Biochemist: The target is a DUF4355 domain-containing protein from Bacillota: MNAEQKAEYQRKQTEEKLAKREAEVTRRELMAEAKVQLADKGLPVGLAAVLDYTGADECKTSIETVSKAFAEAVECAVNERMKGNPPKAGSPTGKKDPFLEGLGV

The starting minibinder is: DDALKKFTKAAEKFIEVLEDQAKKTGKDASVIKEAAEELIKKVVKKIGDPDIAKKFKKALKKIFKKLD

Here is the predicted structure of the unmutated complex.
Amino acid sequence: MNAEQKAEYQRKQTEEKLAKREAEVTRRELMAEAKVQLADKGLPVGLAAVLDYTGADECKTSIETVSKAFAEAVECAVNERMKGNPPKAGSPTGKKDPFLEGLGV
Amino acid sequence: DDALKKFTKAAEKFIEVLEDQAKKTGKDASVIKEAAEELIKKVVKKIGDPDIAKKFKKALKKIFKKLD
């Protein structure tokens, strides 16, 4: 390796080290935001460990994908509850009146 | 029957999403189990009927057995 090649190699290593540090800072910031968003959505904050932190868009997509799947599972369970007890969908409790008065749907 | 089938499908999709994410980050299946338990907790809390929640917990446990 001549002096020109050695100088370029060292410059590449410095640039790589800086890029790695910036990526680490970005990952830490995105993880903190993800934990807040997960808590706001009622998801386990431990899920932050499996999210994609390579960039802000990737993190956002990971959160949306996980939260959407979670919400769908919850809604499916709630829909089964509503099917068995229609008046409970945000209406007054305990009314099993005729279907025609089931506006509490 | 139909709603339990939909829940099973949605739970399987949720677990698949977590498996994909865990592969990206090198995490193991223990995170998936924790997430499934939190899903059950949320469902139980929203429904408030322990008999219905028990059915959904059973379905989720079945899915876990297939994954192992």

Where do they meet?

Structural biologist: The binder's three helices cover a largely hydrophobic helical surface, from target Leu47 and Val50 through Phe70 to Ala77, bordered by charged Asp52, Glu80 and Arg81. All structures and binding outcomes here are computed, not measured.

Biochemist: Should p.Ala3Tyr with p.Lys6Arg, in binder helix 1, be avoided?

Structural biologist: No, predicted binding improves, making this the working design. Tyr3 lies against target Glu80, as alanine did. Lys6 only grazed target Cys76, whereas Arg6 forms a salt bridge with Glu80, despite target Lys83 nearby. Either mutation could be responsible.

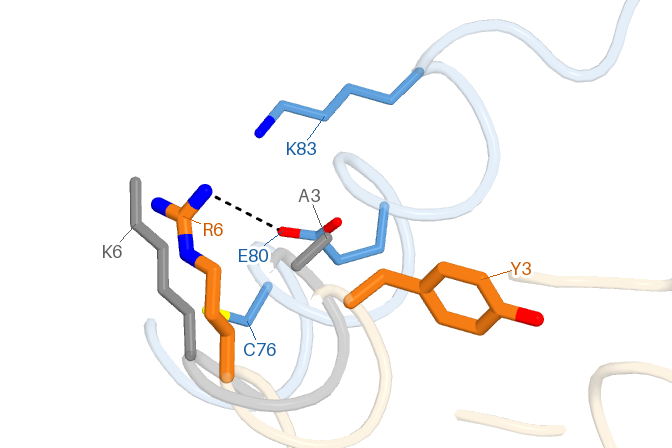
Binder p.Ala3Tyr and p.Lys6Arg near target Cys76, Glu80 and Lys83, with old side chains gray, new ones orange and target residues blue. Here and below, any dashes link polar atoms that lie close in one sampled model; the description keeps to bonds found in a majority of the models.

Biochemist: Does p.Gln21Ile, in helix 1, retain less affinity than the working design?

Structural biologist: No, it is predicted to hold more, and we keep it. Glutamine made glancing contacts; isoleucine settles against target Leu51, Asp52 and Ser62, probably filling the space better. Binder Lys24 also pairs with Asp52.

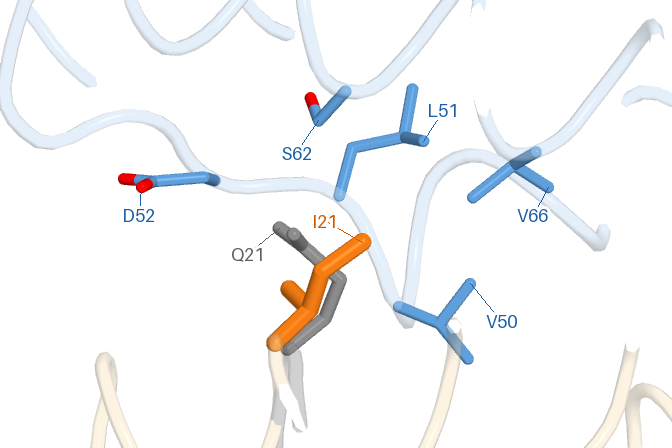
Binder p.Gln21Ile near target Leu51, Asp52 and Ser62.

Biochemist: Do p.Asp1Ser, p.Ala10Gln, p.Ile15Leu and p.Lys42Met together make a better binder?

Structural biologist: Yes, a far better one in the prediction, so all four stay. In helix 2, Met42 trades lysine's hydrogen bond to the target Gly42 backbone for contact with Pro44, keeping Phe70 and Val74; that greasy patch plausibly suits methionine. Gln10, in helix 1, adds target Cys76 to Ala73. Positions 1 and 15 make no lasting contact. Individual contributions remain unresolved.

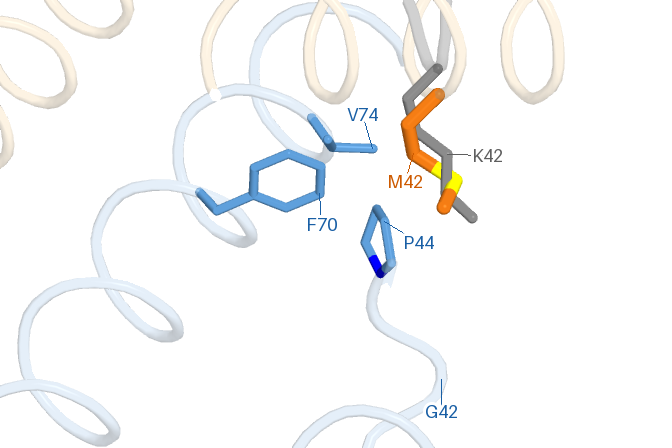
Binder p.Lys42Met near target Gly42, Pro44, Phe70 and Val74.

Biochemist: What does p.Lys46Arg, in helix 2, do to target engagement?

Structural biologist: Probably little, so Lys46 stays. Arginine keeps target Val74, adds Val78 and pairs with Glu75, but binder Ile47 loses its backbone hydrogen bond to target Arg81. The changes may cancel.

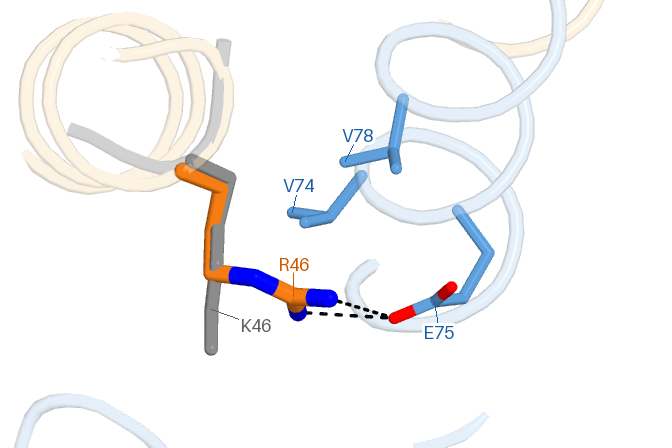
Binder p.Lys46Arg near target Val74, Glu75 and Val78.

Biochemist: Do p.Asp2Leu, p.Gln10Ala, p.Met42Thr and p.Phe56Leu make the binder better or worse?

Structural biologist: Worse, by prediction. Shorter Thr42 loses target Pro44, and the binder's Arg6 salt bridge and Ile47 hydrogen bond disappear. Ala10 adds target Glu72, Leu56 in helix 3 keeps Ala77, and position 2 stays clear. No single cause is isolated.

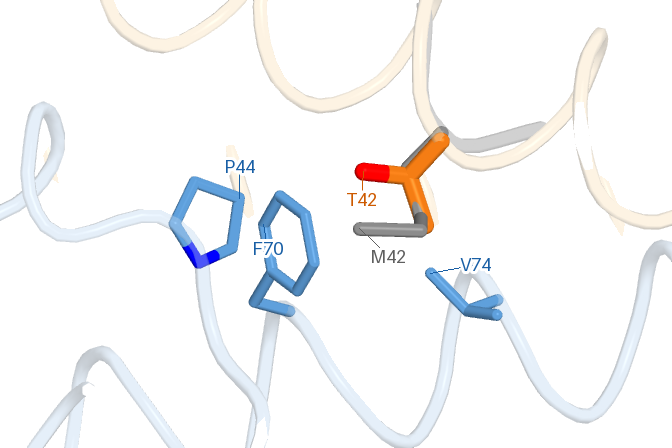
Binder p.Met42Thr near target Pro44, Phe70 and Val74, with the old binder laid onto the new pose.

Biochemist: Would p.Arg6Ala, p.Glu34Arg, p.Lys46Ile and p.Ile47Arg hurt binding?

Structural biologist: Yes, they are predicted to. Ala6 cannot pair with target Glu80. In helix 2, Arg34 has no stable contact, Ile46 shifts from target Val74 to Val78, and Arg47 leaves Arg81 for a hydrogen bond to the Ala77 backbone. Several losses could contribute.

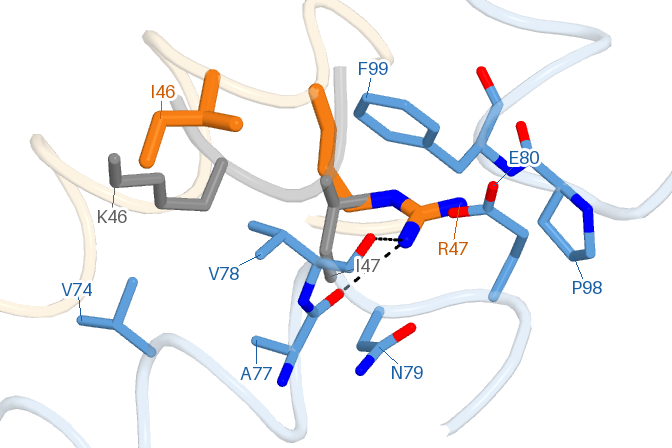
Binder p.Lys46Ile and p.Ile47Arg near target Val74, Ala77 and Val78.

Biochemist: Should p.Lys27Arg with p.Phe56Val be avoided?

Structural biologist: Yes, modelled binding drops. Arg27, in the loop after helix 1, keeps lysine's hydrogen bonds to the target Ala49 and Leu51 backbone and adds Val50. Small Val56, however, scarcely reaches target Ala77, which may outweigh that gain.

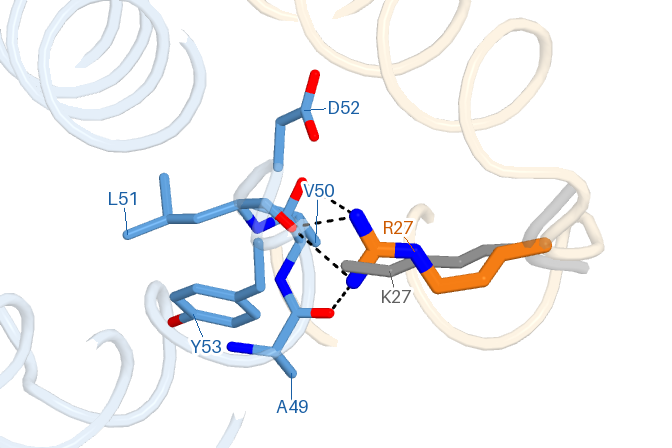
Binder p.Lys27Arg near target Ala49, Val50 and Leu51.

Biochemist: Does p.Lys24Met, in helix 1, retain less affinity?

Structural biologist: Yes, far less in the prediction. Lysine's salt bridge with target Asp52 goes, and methionine finds no lasting partner, though that alone doesn't establish the cause.

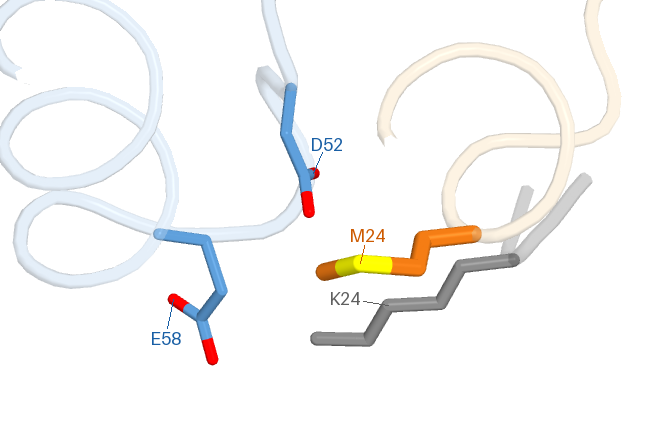
Binder p.Lys24Met near target Asp52 and Glu58.

Biochemist: Is p.Gln10Ala with p.Leu18Ala a better binder?

Structural biologist: No, it is predicted to be poorer. In helix 1, Ala18 keeps target Val50 but loses Val66, possibly leaving a hydrophobic gap. Ala10 swaps target Cys76 for Glu72, and binder Arg6 loses its salt bridge.

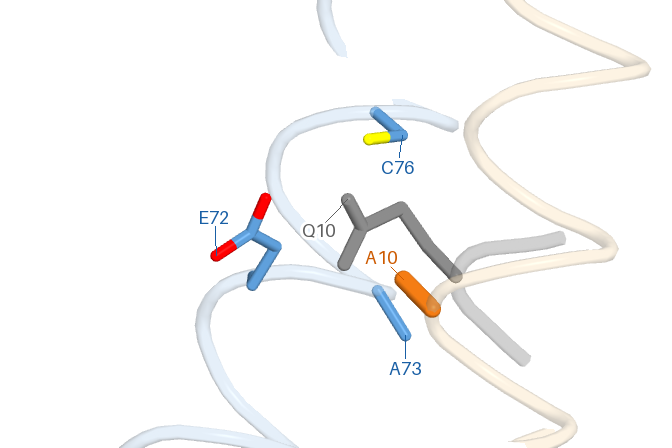
Binder p.Gln10Ala near target Glu72, Ala73 and Cys76.

Biochemist: What do you predict for p.Gln10Ala alone?

Structural biologist: Probably no change in engagement, and Gln10 stays. Alanine still touches target Ala73 and Cys76. Glutamine thus seems dispensable, which points to p.Leu18Ala in the previous candidate.

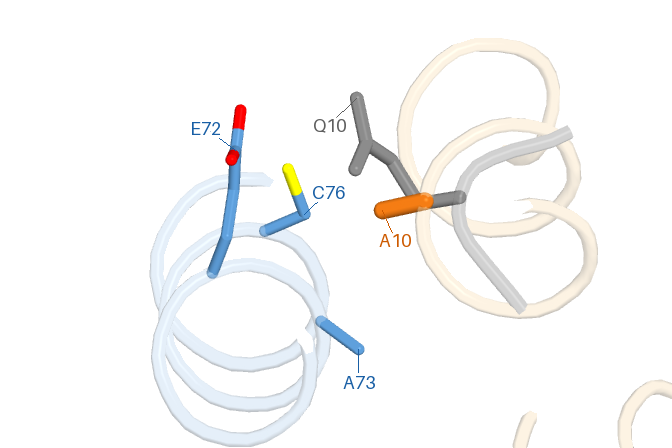
Binder p.Gln10Ala near target Glu72, Ala73 and Cys76.

Biochemist: Does p.Gln10Ala with p.Ile52Glu make it better or worse?

Structural biologist: Worse, as modelled. Ala10 keeps only target Ala73, but that mutation was neutral alone, implicating Glu52 in helix 3. It retains target Arg81 and loses Pro86, whose ring probably prefers a hydrophobic neighbor.

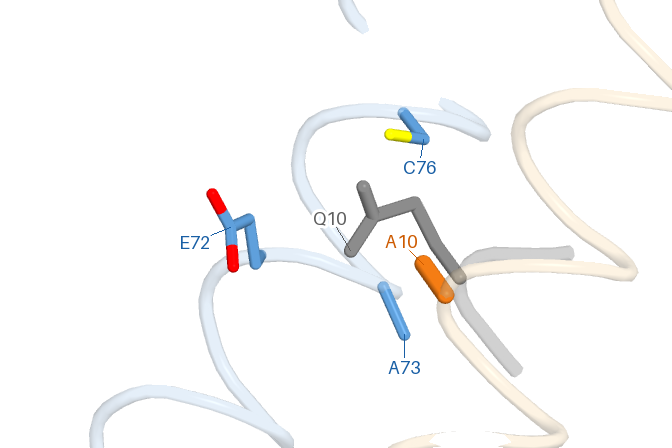
Binder p.Gln10Ala near target Glu72, Ala73 and Cys76.

Biochemist: Would p.Phe14Asn, in helix 1, hurt binding?

Structural biologist: Yes, the predicted loss is large. Phenylalanine rests on target Ala69 and Phe70; with small, polar asparagine, the binder cannot be placed reliably. The ring likely anchors the interface's center.

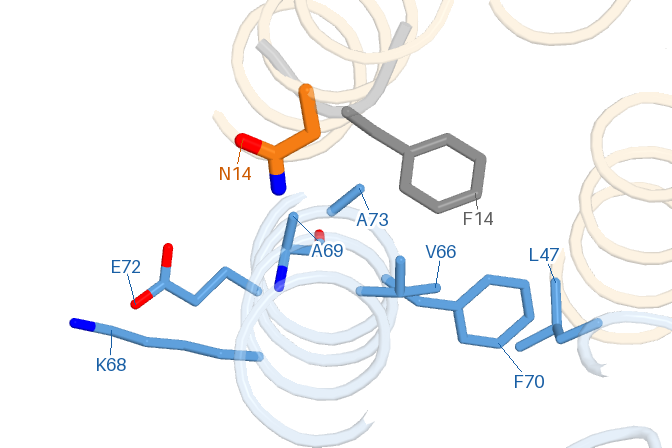
Binder p.Phe14Asn near target Ala69 and Phe70, with the variant laid onto the earlier design's pose.

Biochemist: Should p.Ile47Tyr be avoided?

Structural biologist: Yes, predicted binding falls. Tyrosine keeps the contact and backbone hydrogen bond with target Arg81 and adds Ala77, but binder Ile52 loses Arg81. The ring may crowd that corner.

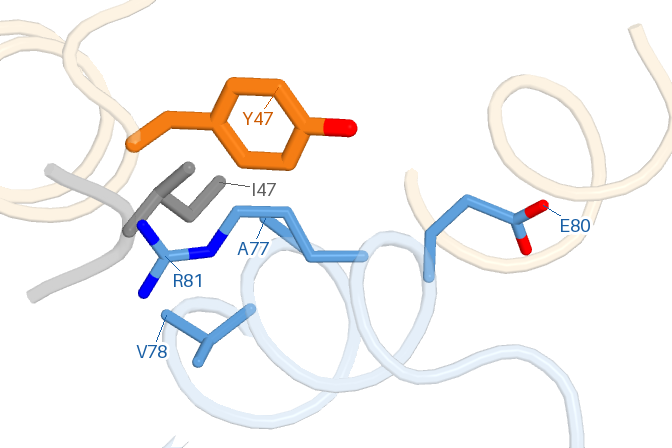
Binder p.Ile47Tyr near target Ala77 and Arg81.

Biochemist: Does p.Phe7Glu, in helix 1, retain less affinity?

Structural biologist: Yes, less is expected. Glutamate still touches target Ala77, but now also meets Glu80, where like charges may repel. Binder Ile47 loses its hydrogen bond too.

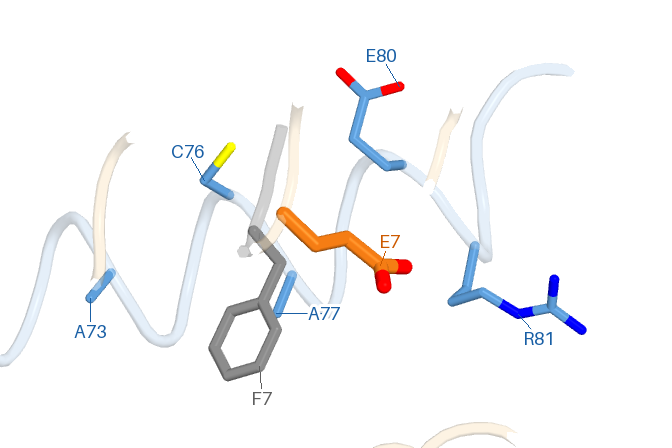
Binder p.Phe7Glu near target Ala77 and Glu80.

Biochemist: Is p.Arg6Ala with p.Gln10Asp a better binder?

Structural biologist: No, a poorer one by prediction. Ala6 loses the salt bridge to target Glu80 and only brushes Cys76. Asp10 keeps glutamine's contacts but adds negative charge near target Glu72. Either could matter.

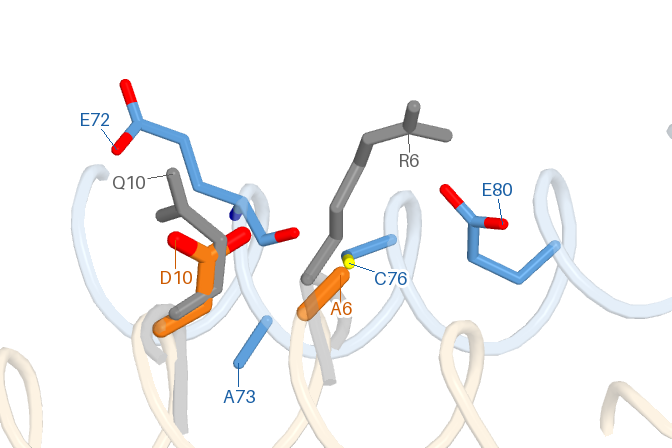
Binder p.Arg6Ala and p.Gln10Asp near target Glu72, Ala73, Cys76 and Glu80.

Biochemist: What should p.Ala35Tyr, in helix 2, do to engagement?

Structural biologist: Probably weaken it greatly. Alanine just skims target Leu47 and Val50; tyrosine presses on both, plus Gly46 and Ala49. The added contacts don't explain the loss, though the space may be too tight for a ring.

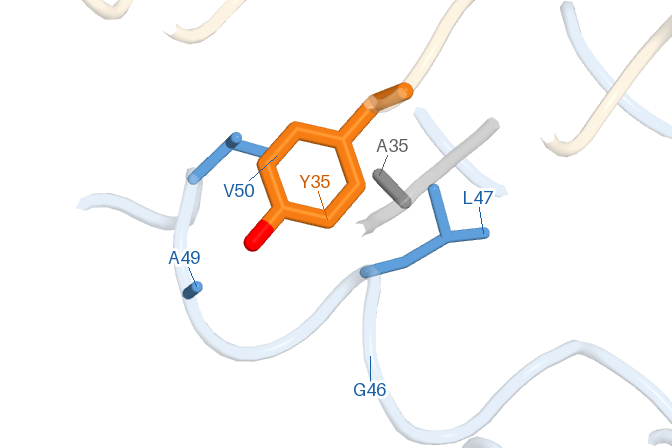
Binder p.Ala35Tyr near target Gly46, Leu47, Ala49 and Val50.

Biochemist: Do p.Leu18Tyr and p.Met42Phe make it better or worse?

Structural biologist: Far worse, in the prediction. Both keep their old contacts, Tyr18 adding a hydrogen bond to the target Leu47 backbone and Phe42 reaching target Gly42. Yet binder Lys27 loses both its hydrogen bonds to the target, suggesting that bulk at one or both positions disturbs the fit.

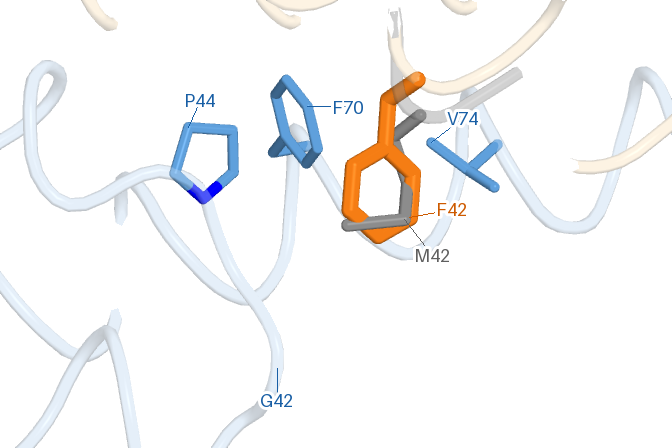
Binder p.Met42Phe near target Gly42, Pro44, Phe70 and Val74.

Biochemist: Would p.Lys24Asn hurt binding?

Structural biologist: No, likely no real effect, and Lys24 stays. Asparagine loses the salt bridge to target Asp52, just as methionine did, so that loss cannot by itself explain methionine's result. This exposed position may simply prefer polar residues.

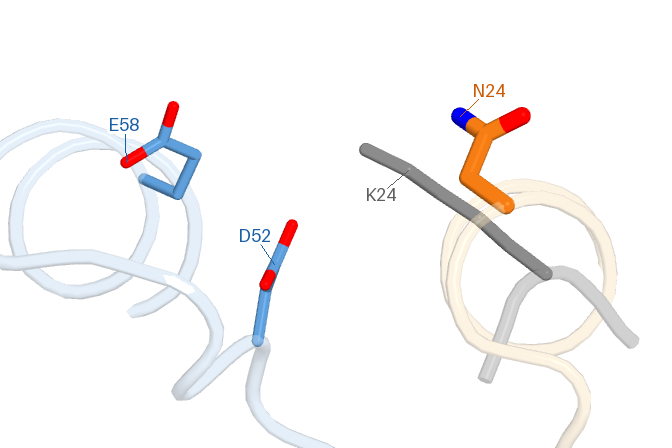
Binder p.Lys24Asn near target Asp52 and Glu58.

Biochemist: Which design comes out best?

Structural biologist: The third candidate, carrying p.Asp1Ser, p.Ala3Tyr, p.Lys6Arg, p.Ala10Gln, p.Ile15Leu, p.Gln21Ile and p.Lys42Met. It has a confidently modelled interface and is predicted to bind far better than the start.

Its sequence is: SDYLKRFTKQAEKFLEVLEDIAKKTGKDASVIKEAAEELIKMVVKKIGDPDIAKKFKKALKKIFKKLD

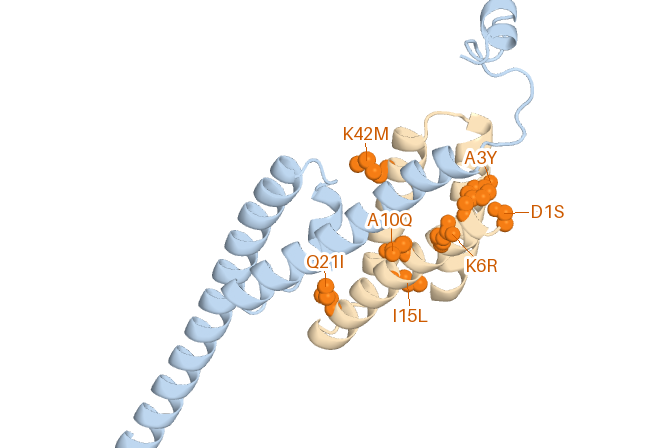
The final complex, with the target pale blue, the binder pale orange and side chains that differ from the start as orange spheres.

Biochemist: So what does this target want?

Structural biologist: The predictions favor a snug hydrophobic face: binder Phe14 on target Ala69 and Phe70, Phe7 on Ala77, Ile21 by Leu51, and Ile47 and Ile52 around Arg81. Binder Leu18, Met42 and Phe56 also seem to suit their hydrophobic patches, though they changed only alongside other mutations.

At the rim, they favor binder Arg6 near target Glu80, with Tyr3 alongside, and a polar residue at binder position 24. Position 10 accepts glutamine or alanine, and 46 lysine or arginine. They disfavor asparagine at 14, methionine at 24, glutamate at 7 or 52, and tyrosine at 35 or 47, where extra contacts come with weaker predicted binding.